# An antibody Fv against the Fe2OG dioxygenase domain of P8A3.02c

Target sequence: DAEAIIMQVYNPGDGIIPHKDLEMFGDGVAIFSFLSNTTMIFTHPELKLKSKIRLEKGSLLLMSGTARYDWFHEIPFRAGDWVMNDGEEKWVSRSQRLSVTMRRII

Starting Fv: VH: EVQLVQSGAEVKKPGESLKISCKGSGYIFALNSIGWVRQMPGKGLEWMGIIDPLNSPTRYSPSFQGQVTISADKSISTAYLQWSSLKASDTAMYYCARVANNGDPYLLPTYWGQGTLVTVSS VL: QSVLTQPPSVSGAPGQRVTISCTGSSSNIGAGNYVHWYQQLPGTAPKLLIYGNDGRFFGVPDRFSGSKSGTSASLAITGLQSEDEADYYCQSYDSSLKTVVFGGGTKLTVL

The two are predicted to dock like this:
Amino acid sequence: DAEAIIMQVYNPGDGIIPHKDLEMFGDGVAIFSFLSNTTMIFTHPELKLKSKIRLEKGSLLLMSGTARYDWFHEIPFRAGDWVMNDGEEKWVSRSQRLSVTMRRII
Amino acid sequence: EVQLVQSGAEVKKPGESLKISCKGSGYIFALNSIGWVRQMPGKGLEWMGIIDPLNSPTRYSPSFQGQVTISADKSISTAYLQWSSLKASDTAMYYCARVANNGDPYLLPTYWGQGTLVTVSS
Amino acid sequence: QSVLTQPPSVSGAPGQRVTISCTGSSSNIGAGNYVHWYQQLPGTAPKLLIYGNDGRFFGVPDRFSGSKSGTSASLAITGLQSEDEADYYCQSYDSSLKTVVFGGGTKLTVL
Repeated sequence: DAEAIIMQVYNPGDGIIPHKDLEMFGDGVAIFSFLSNTTMIFTHPELKLKSKIRLEKGSLLLMSGTARYDWFHEIPFRAGDWVMNDGEEKWVSRSQRLSVTMRRII
Repeated sequence: EVQLVQSGAEVKKPGESLKISCKGSGYIFALNSIGWVRQMPGKGLEWMGIIDPLNSPTRYSPSFQGQVTISADKSISTAYLQWSSLKASDTAMYYCARVANNGDPYLLPTYWGQGTLVTVSS
Repeated sequence: QSVLTQPPSVSGAPGQRVTISCTGSSSNIGAGNYVHWYQQLPGTAPKLLIYGNDGRFFGVPDRFSGSKSGTSASLAITGLQSEDEADYYCQSYDSSLKTVVFGGGTKLTVL
């Protein structure tokens, strides 16, 4: 299968609207995070569910199955995020983040 | 700070060529799409097309296919809109915008340039 | 004319609520495609207000809100202020034309 690699840079305030990766891409989407952390929100519109996932620098996120096909994902257009730290919610400012997304073309 | 700075106003005659520019700064230009929008005097916004500088398939709105050329030079972080032969009906304000691009249904212009006024009169 | 239909003008008094409609079709808003909203102050470039039907862009006051139902969308502005006097545009994607489409624009006058 052909591979697609997309690099994206997010400065504070940048984001990405809720979406699903296009159907031309196969199951199993890998997202590598570099430079800084951000928060990705997963939403299931029919089940009315929402989940926040912290994407830490140096991490790999794999989206497959229901996460790939049923949930929308976004990064809100914000300059920071509320993050749970030692039982308390703290505002954490964003800085420049690099993402590398790997997908198969089907 | 994300900024898109466009070239200055132009006054041209029908039949002349023109290339206007949009220089991006405060972000990595090559990794972001640039779209172009026309606003004729007293009228609304019209989508013209989009370029992804790294992957380069330019896509045009049907109304503008064959009418203009959208290009980019990533070595100087600049996108271009050009005409080979201007018409009086090309008189308009032209905006560039950085476009969040996760596939065509999700295109979202976010930061806009200040606009370039092009006046074409005989 | 425009693929998306907006009223040409709306007006309201300071402090009041106004809404601006955006009506599309089964090939754009009705296909499930998002609606985005822009404010264009006189003599300036458009600015993104609302994305993805109801998300406020960075820096936009919470008195601006958006919604979508069926083939239509709405921008609401509460606590109307004189600086809200501007042109407002909706945007979506048309799956048949395979391009971004804008509404014709609505001039908001603050009385």

The target is the Fe2OG dioxygenase domain of the uncharacterized Schizosaccharomyces pombe protein P8A3.02c. The site spans a strand from I5 to V9, the following loop from N11 to L22, and a second loop around F77. CDR-H1 lies against the strand, while CDR-H3 and the light chain share the loops.

Binder residues carry the prefix H: or L: and are numbered sequentially along each chain; target residues have no prefix. Each variant is compared with the incumbent, the best design so far. All structures and binding effects are computed rather than measured, and may be mistaken.

## The loops around H19 and F77

The first variant, H:Y106F, removes the hydroxyl from a CDR-H3 tyrosine that rests on I17 and H19. Computed binding goes down. Phenylalanine keeps both partners, but H:L31 loses M7 and H:N102 trades packing on H19 for a hydrogen bond. With other contacts forming too, the cause is unclear.

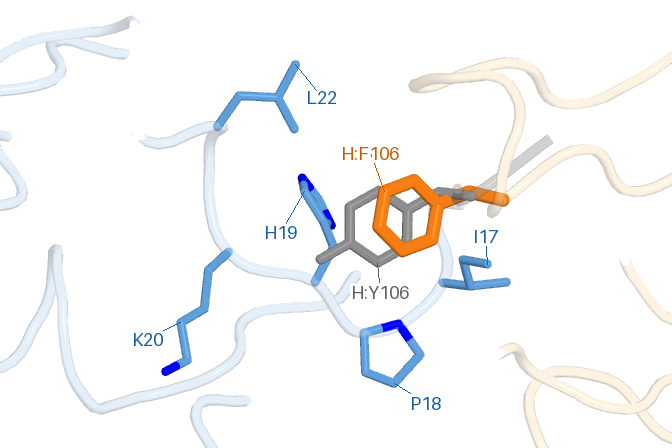
H:Y106F beside I17, H19 and K20, with the old side chain gray, the new one orange and target residues blue. Throughout, dashed lines are the polar contacts of just the one model drawn; some don't hold up in repeat predictions, and the text doesn't count them.

In CDR-L2, L:F58S replaces a ring that covers G13, R78 and A79. The swap is predicted to be tolerated, but is not carried forward. Serine gives up A79 while its backbone hydrogen-bonds to that of F77, and H:Y111 bonds to D14. These polar contacts may offset the lost surface.

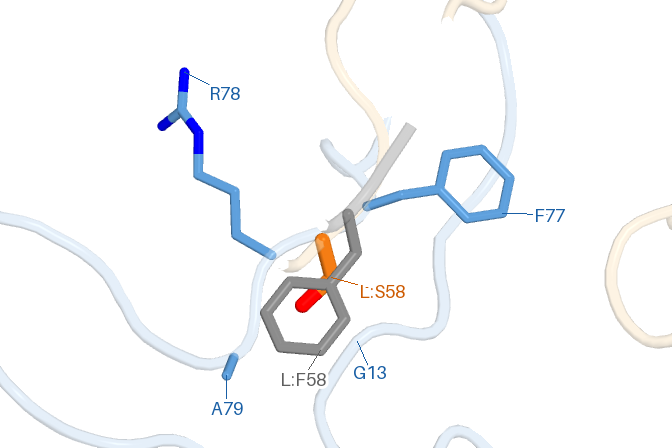
L:F58S with G13, F77, R78 and A79.

The next variant combines L:F58S with H:L31F, at a leucine touching M7, and H:P57K, at a CDR-H2 proline with no lasting target contact. Computed binding is about level, and the start remains the incumbent. H:F31 stays on M7, while L:S58 holds the target only through its backbone bond to F77. Opposing effects could be cancelling.

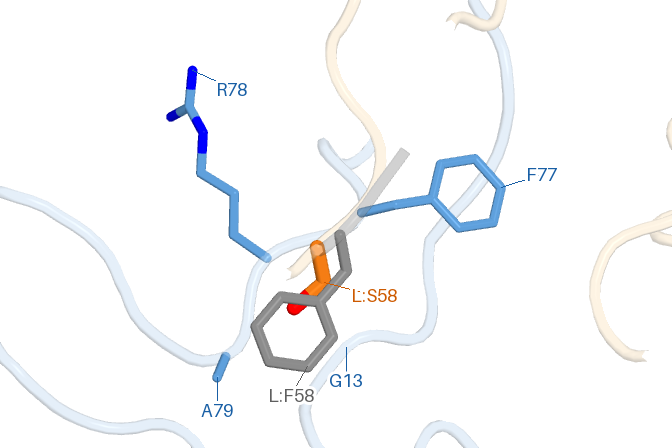
The L:F58S swap of this variant, near G13 and F77 to A79.

## CDR-H1 and the strand

H:I28G removes the side chain that sits against V9. This is predicted to impair binding. Glycine hardly reaches V9, and new packing elsewhere, including H:L31 on Q8, apparently fails to replace that hydrophobic contact. Glycine may also loosen the loop.

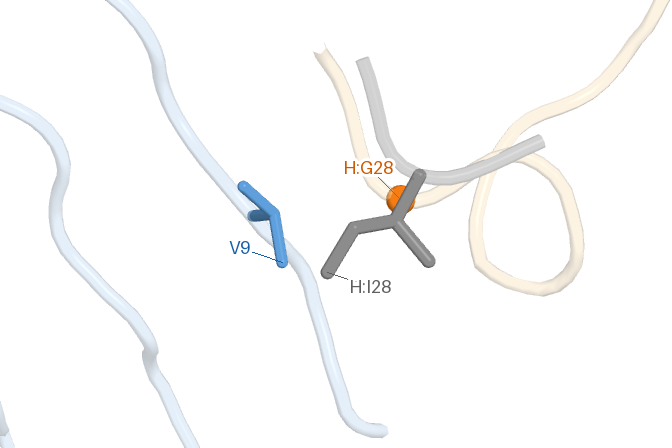
H:I28G opposite V9.

H:L31F, now alone, puts an aromatic ring in place of the leucine on M7. Computed binding falls. The ring settles on V9 instead of M7, and L:F58 loses G13, which suggests that the bulkier residue shifts how the Fv sits.

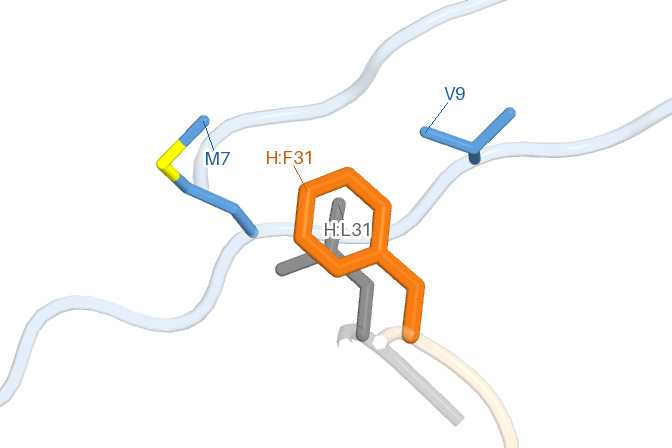
H:L31F alongside M7 and V9.

H:I28V shortens the isoleucine on V9 by one carbon. The swap is predicted to improve binding, and this variant becomes the incumbent. Valine still packs against V9, so the contacts alone do not explain the gain. Taken with the glycine result, it suggests that a compact branched side chain fits this spot well.

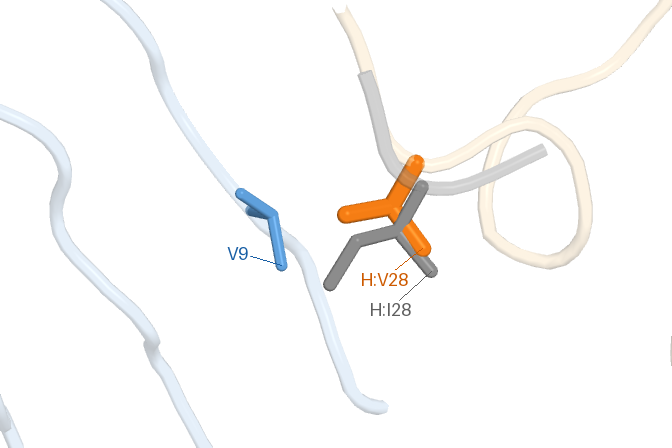
H:I28V next to V9.

## CDR-H3 and its flanking contacts

One variant joins H:V28N, at the V9 contact, with H:Y106Q, at the ring on I17 and H19, and H:L108M, at a leucine now touching I17 and F77. The set is predicted to be severely damaging. The model cannot place the Fv reliably, so new contacts cannot be read. Making hydrophobic contact points polar is a plausible cause, though no single swap can be blamed.

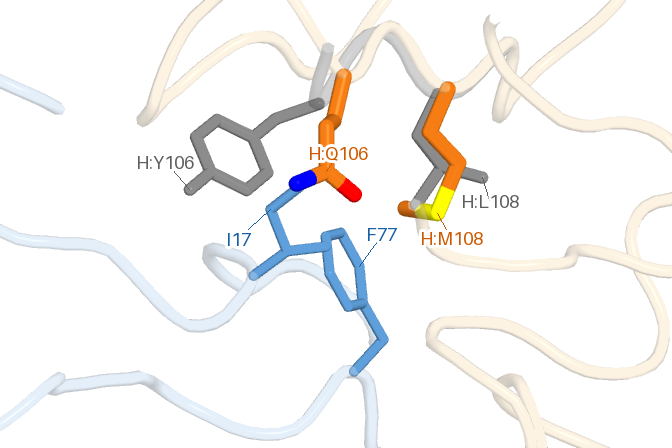
H:Y106Q and H:L108M near I17 and F77, with the old binder laid onto the new pose.

Another combines H:N102V, H:Y106F and the framework swap L:Y51M. The asparagine touches I16 and H19, H:Y106 touches I17 and H19, and L:Y51 lies against I17 and F77 while bonding to the F77 backbone. Computed binding drops sharply. Valine and methionine preserve their packing partners, but the backbone bond disappears, H:F106 leaves I17 and H:L108 leaves F77. Losses on both loops probably add up.

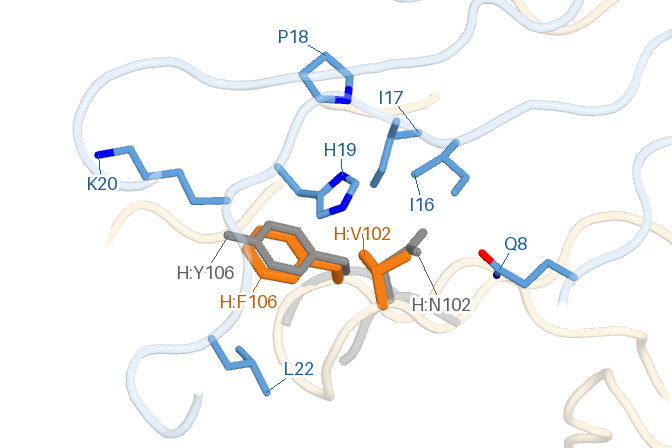
H:Y106F and H:N102V against Q8 and the loop around I16, I17 and H19.

H:L31Y exchanges the leucine on M7 for a larger, partly polar ring. It is predicted to impair binding. Tyrosine spreads over I6, M7 and Q8 and bonds to the M7 backbone, and further hydrogen bonds appear elsewhere, although H:N102 loses I16. The mostly richer contacts do not account for the decline.

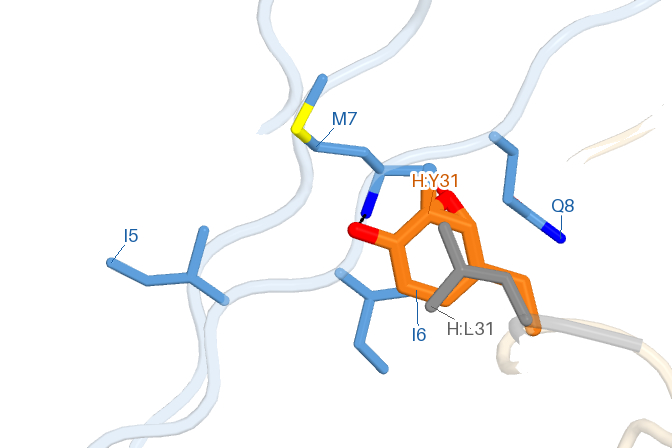
H:L31Y along I5 to Q8, with the old binder superimposed on the new pose.

H:Y106L substitutes an aliphatic side chain for the ring on I17 and H19. Computed binding barely moves, and tyrosine is retained. Leucine reaches both residues, though H:N102 slips off I16 and H19. Neither ring nor hydroxyl therefore seems essential, and the earlier phenylalanine result may reflect fit more than a missing polar group.

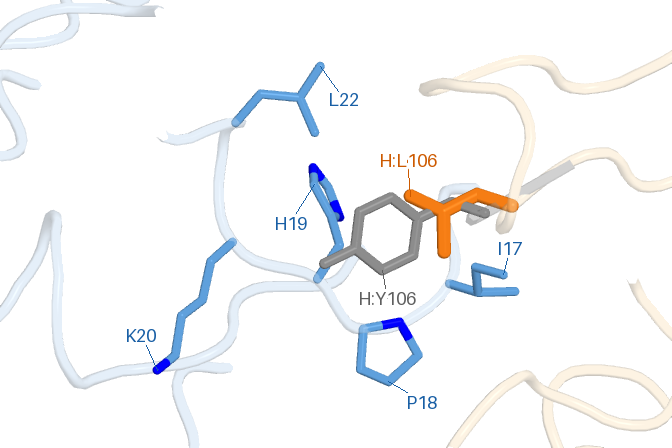
H:Y106L beside I17, P18 and H19.

Three tyrosines change together in H:Y27L, H:Y106W and L:Y34M. The first only grazes N11, the second rests on I17 and H19, and the third covers I17 and P18 while bonding to the P18 backbone. The combination is predicted to impair binding greatly, and no dependable bound arrangement emerges. Methionine lacks the hydroxyl of L:Y34 and tryptophan may crowd the loop, but the effects cannot be separated.

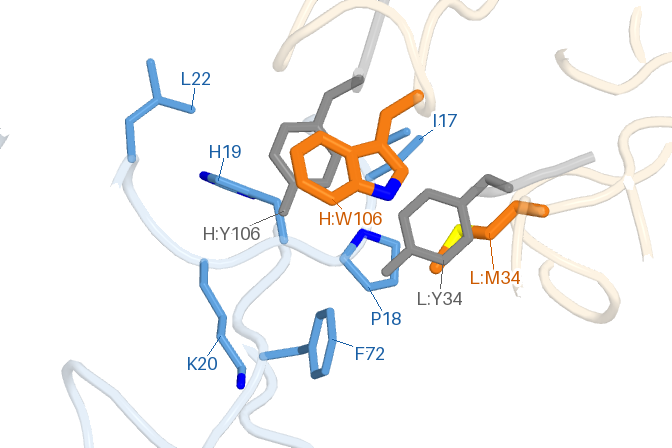
H:Y106W and L:Y34M with I17, P18, H19 and F72.

H:Y106S puts a small polar residue where tyrosine meets I17 and H19. Computed binding goes down. Serine reaches only I17, H:N102 turns from H19 toward Q8, and H:L31 loses M7. Position 106 probably needs enough bulk to cover H19, although phenylalanine shows that bulk alone is insufficient.

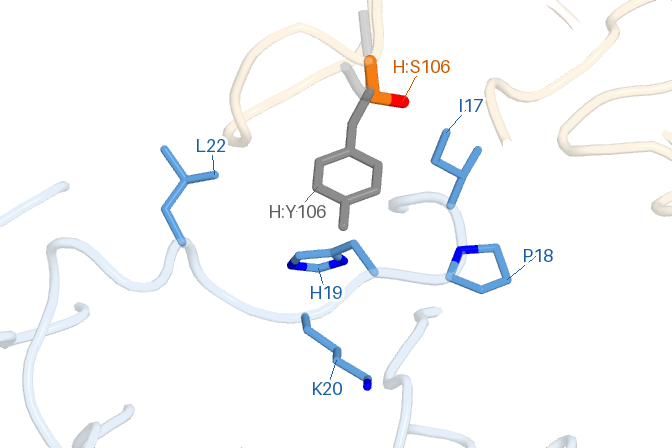
H:Y106S facing I17, P18 and H19.

The next variant brings together H:L31F at the M7 contact, H:N102Q at the asparagine on I16 and H19, and L:F57Y at a ring on F77. It is predicted to be advantageous, and all three swaps join H:V28 in the incumbent. H:F31 covers I6 and M7, and L:Y57 stays on F77. H:Q102 keeps its packing and hydrogen-bonds to H19 and the I17 backbone.

Elsewhere, H:Y106 bonds to the K20 backbone and H:Y111 to D14, while L:Y51 loses its bond to F77. Glutamine's extra methylene may bring its amide within better reach of the loop. That is an attractive explanation, since H:L31F alone lowers computed binding, but neither of the other swaps is tested alone.

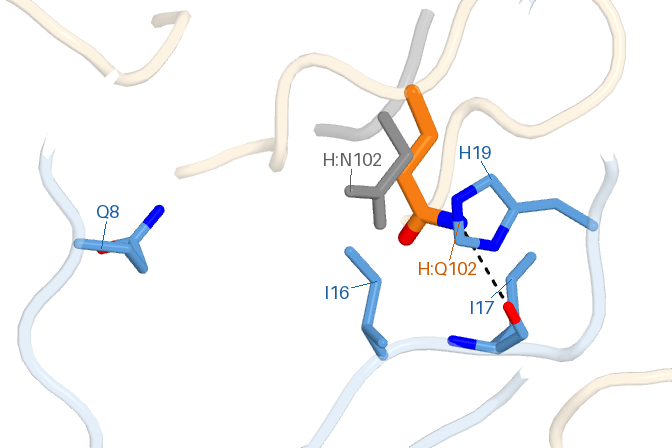
H:N102Q among Q8, I16, I17 and H19.

## The second CDRs and the I16 patch

L:F58H places a smaller, more polar ring where phenylalanine now touches G13, F77, R78 and A79. The swap is predicted to be tolerated, and the incumbent stands. Histidine retains G13 and R78, drops A79 and forms a backbone bond with F77. Serine behaves similarly, so a large hydrophobic group appears optional here.

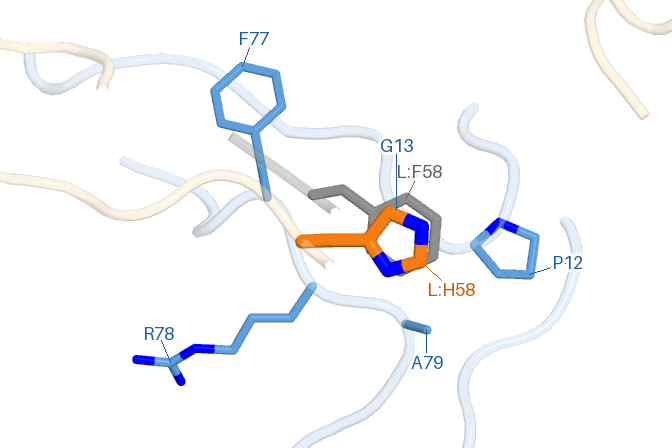
L:F58H with G13, F77, R78 and A79.

H:P57K, on its own, replaces the CDR-H2 proline that has no stable partner on the target. Computed binding is essentially unchanged, and proline stays. Lysine finds no partner either, presumably because the position lies too far from the target.

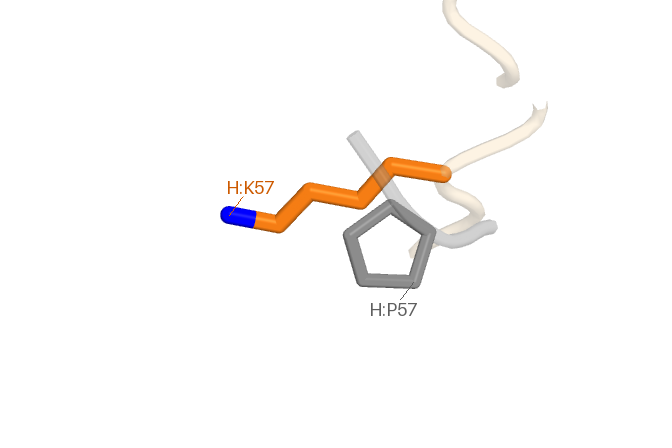
H:P57K with the old binder laid onto the new pose and no target residue near enough to draw.

H:Q102F removes the amide that packs against I16 and H19 and bonds to H19 and the I17 backbone. This is predicted to be damaging. The ring touches I16, I17 and H19 but cannot supply those bonds, and H:Y106 loses its hold on I17 and K20. Hydrophobic bulk seems a poor substitute for polar pairing here.

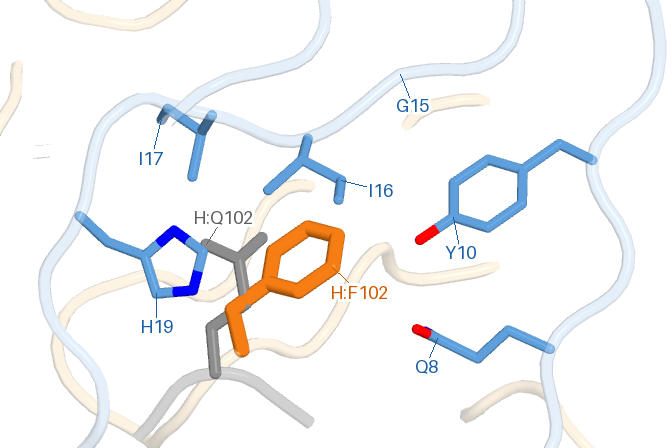
H:Q102F near Q8, I16, I17 and H19.

H:L54R introduces a long, charged side chain at a CDR-H2 leucine that makes no consistent target contact. Computed binding goes up slightly, and the variant becomes the incumbent. Arginine just brushes I5 and I6, and L:Y51 regains its bond to the F77 backbone. No salt bridge appears, and such faint contact does little to explain the small gain.

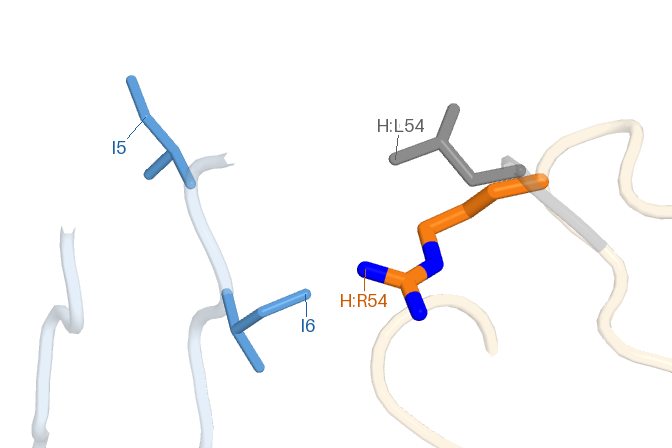
H:L54R beside I5 and I6.

## The whole interface

The best design overall carries H:I28V, H:L31F, H:L54R, H:N102Q and L:F57Y. It is predicted to bind far better than the start, and its interface is modelled with confidence.

Final Fv: VH: EVQLVQSGAEVKKPGESLKISCKGSGYVFAFNSIGWVRQMPGKGLEWMGIIDPRNSPTRYSPSFQGQVTISADKSISTAYLQWSSLKASDTAMYYCARVANQGDPYLLPTYWGQGTLVTVSS VL: QSVLTQPPSVSGAPGQRVTISCTGSSSNIGAGNYVHWYQQLPGTAPKLLIYGNDGRYFGVPDRFSGSKSGTSASLAITGLQSEDEADYYCQSYDSSLKTVVFGGGTKLTVL

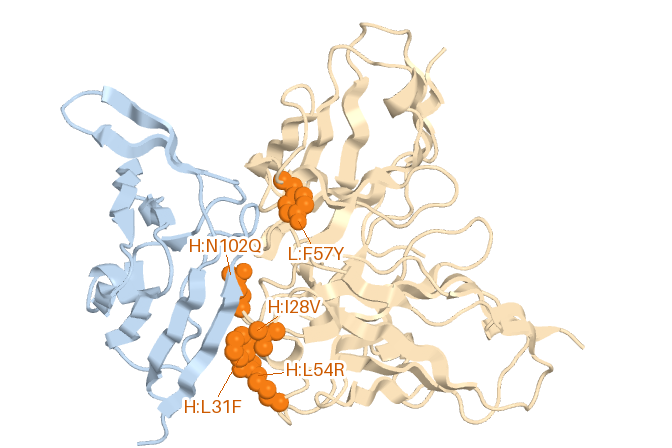
The final complex, with the target pale blue, the binder pale orange and side chains that differ from the start as orange spheres.

Along the strand, the predictions favor a compact hydrophobic residue on V9, with valine ahead of isoleucine and glycine behind at H:28. H:F31 ends up across M7, Q8 and V9, next to a hydrogen bond from H:N32 to Q8. Its value depends on context, however, as either aromatic swap at H:31 lowers computed binding when made alone.

On the loop from I16 to K20, they favor glutamine at H:102, which can both pack and hydrogen-bond, and tyrosine or leucine at H:106. L:Y34 and L:Y51 also pair packing with bonds to the target backbone, while H:L108, L:Y51 and L:Y57 give F77 a hydrophobic surround. L:58 and H:57 accept the polar residues tried, and arginine at H:54 offers a small predicted benefit.

The predictions argue against stripping the side chain from H:28, putting phenylalanine at H:102, or using serine or phenylalanine at H:106. They argue most strongly against the combinations that replace H:Y106 along with other residues holding I17, P18 or F77.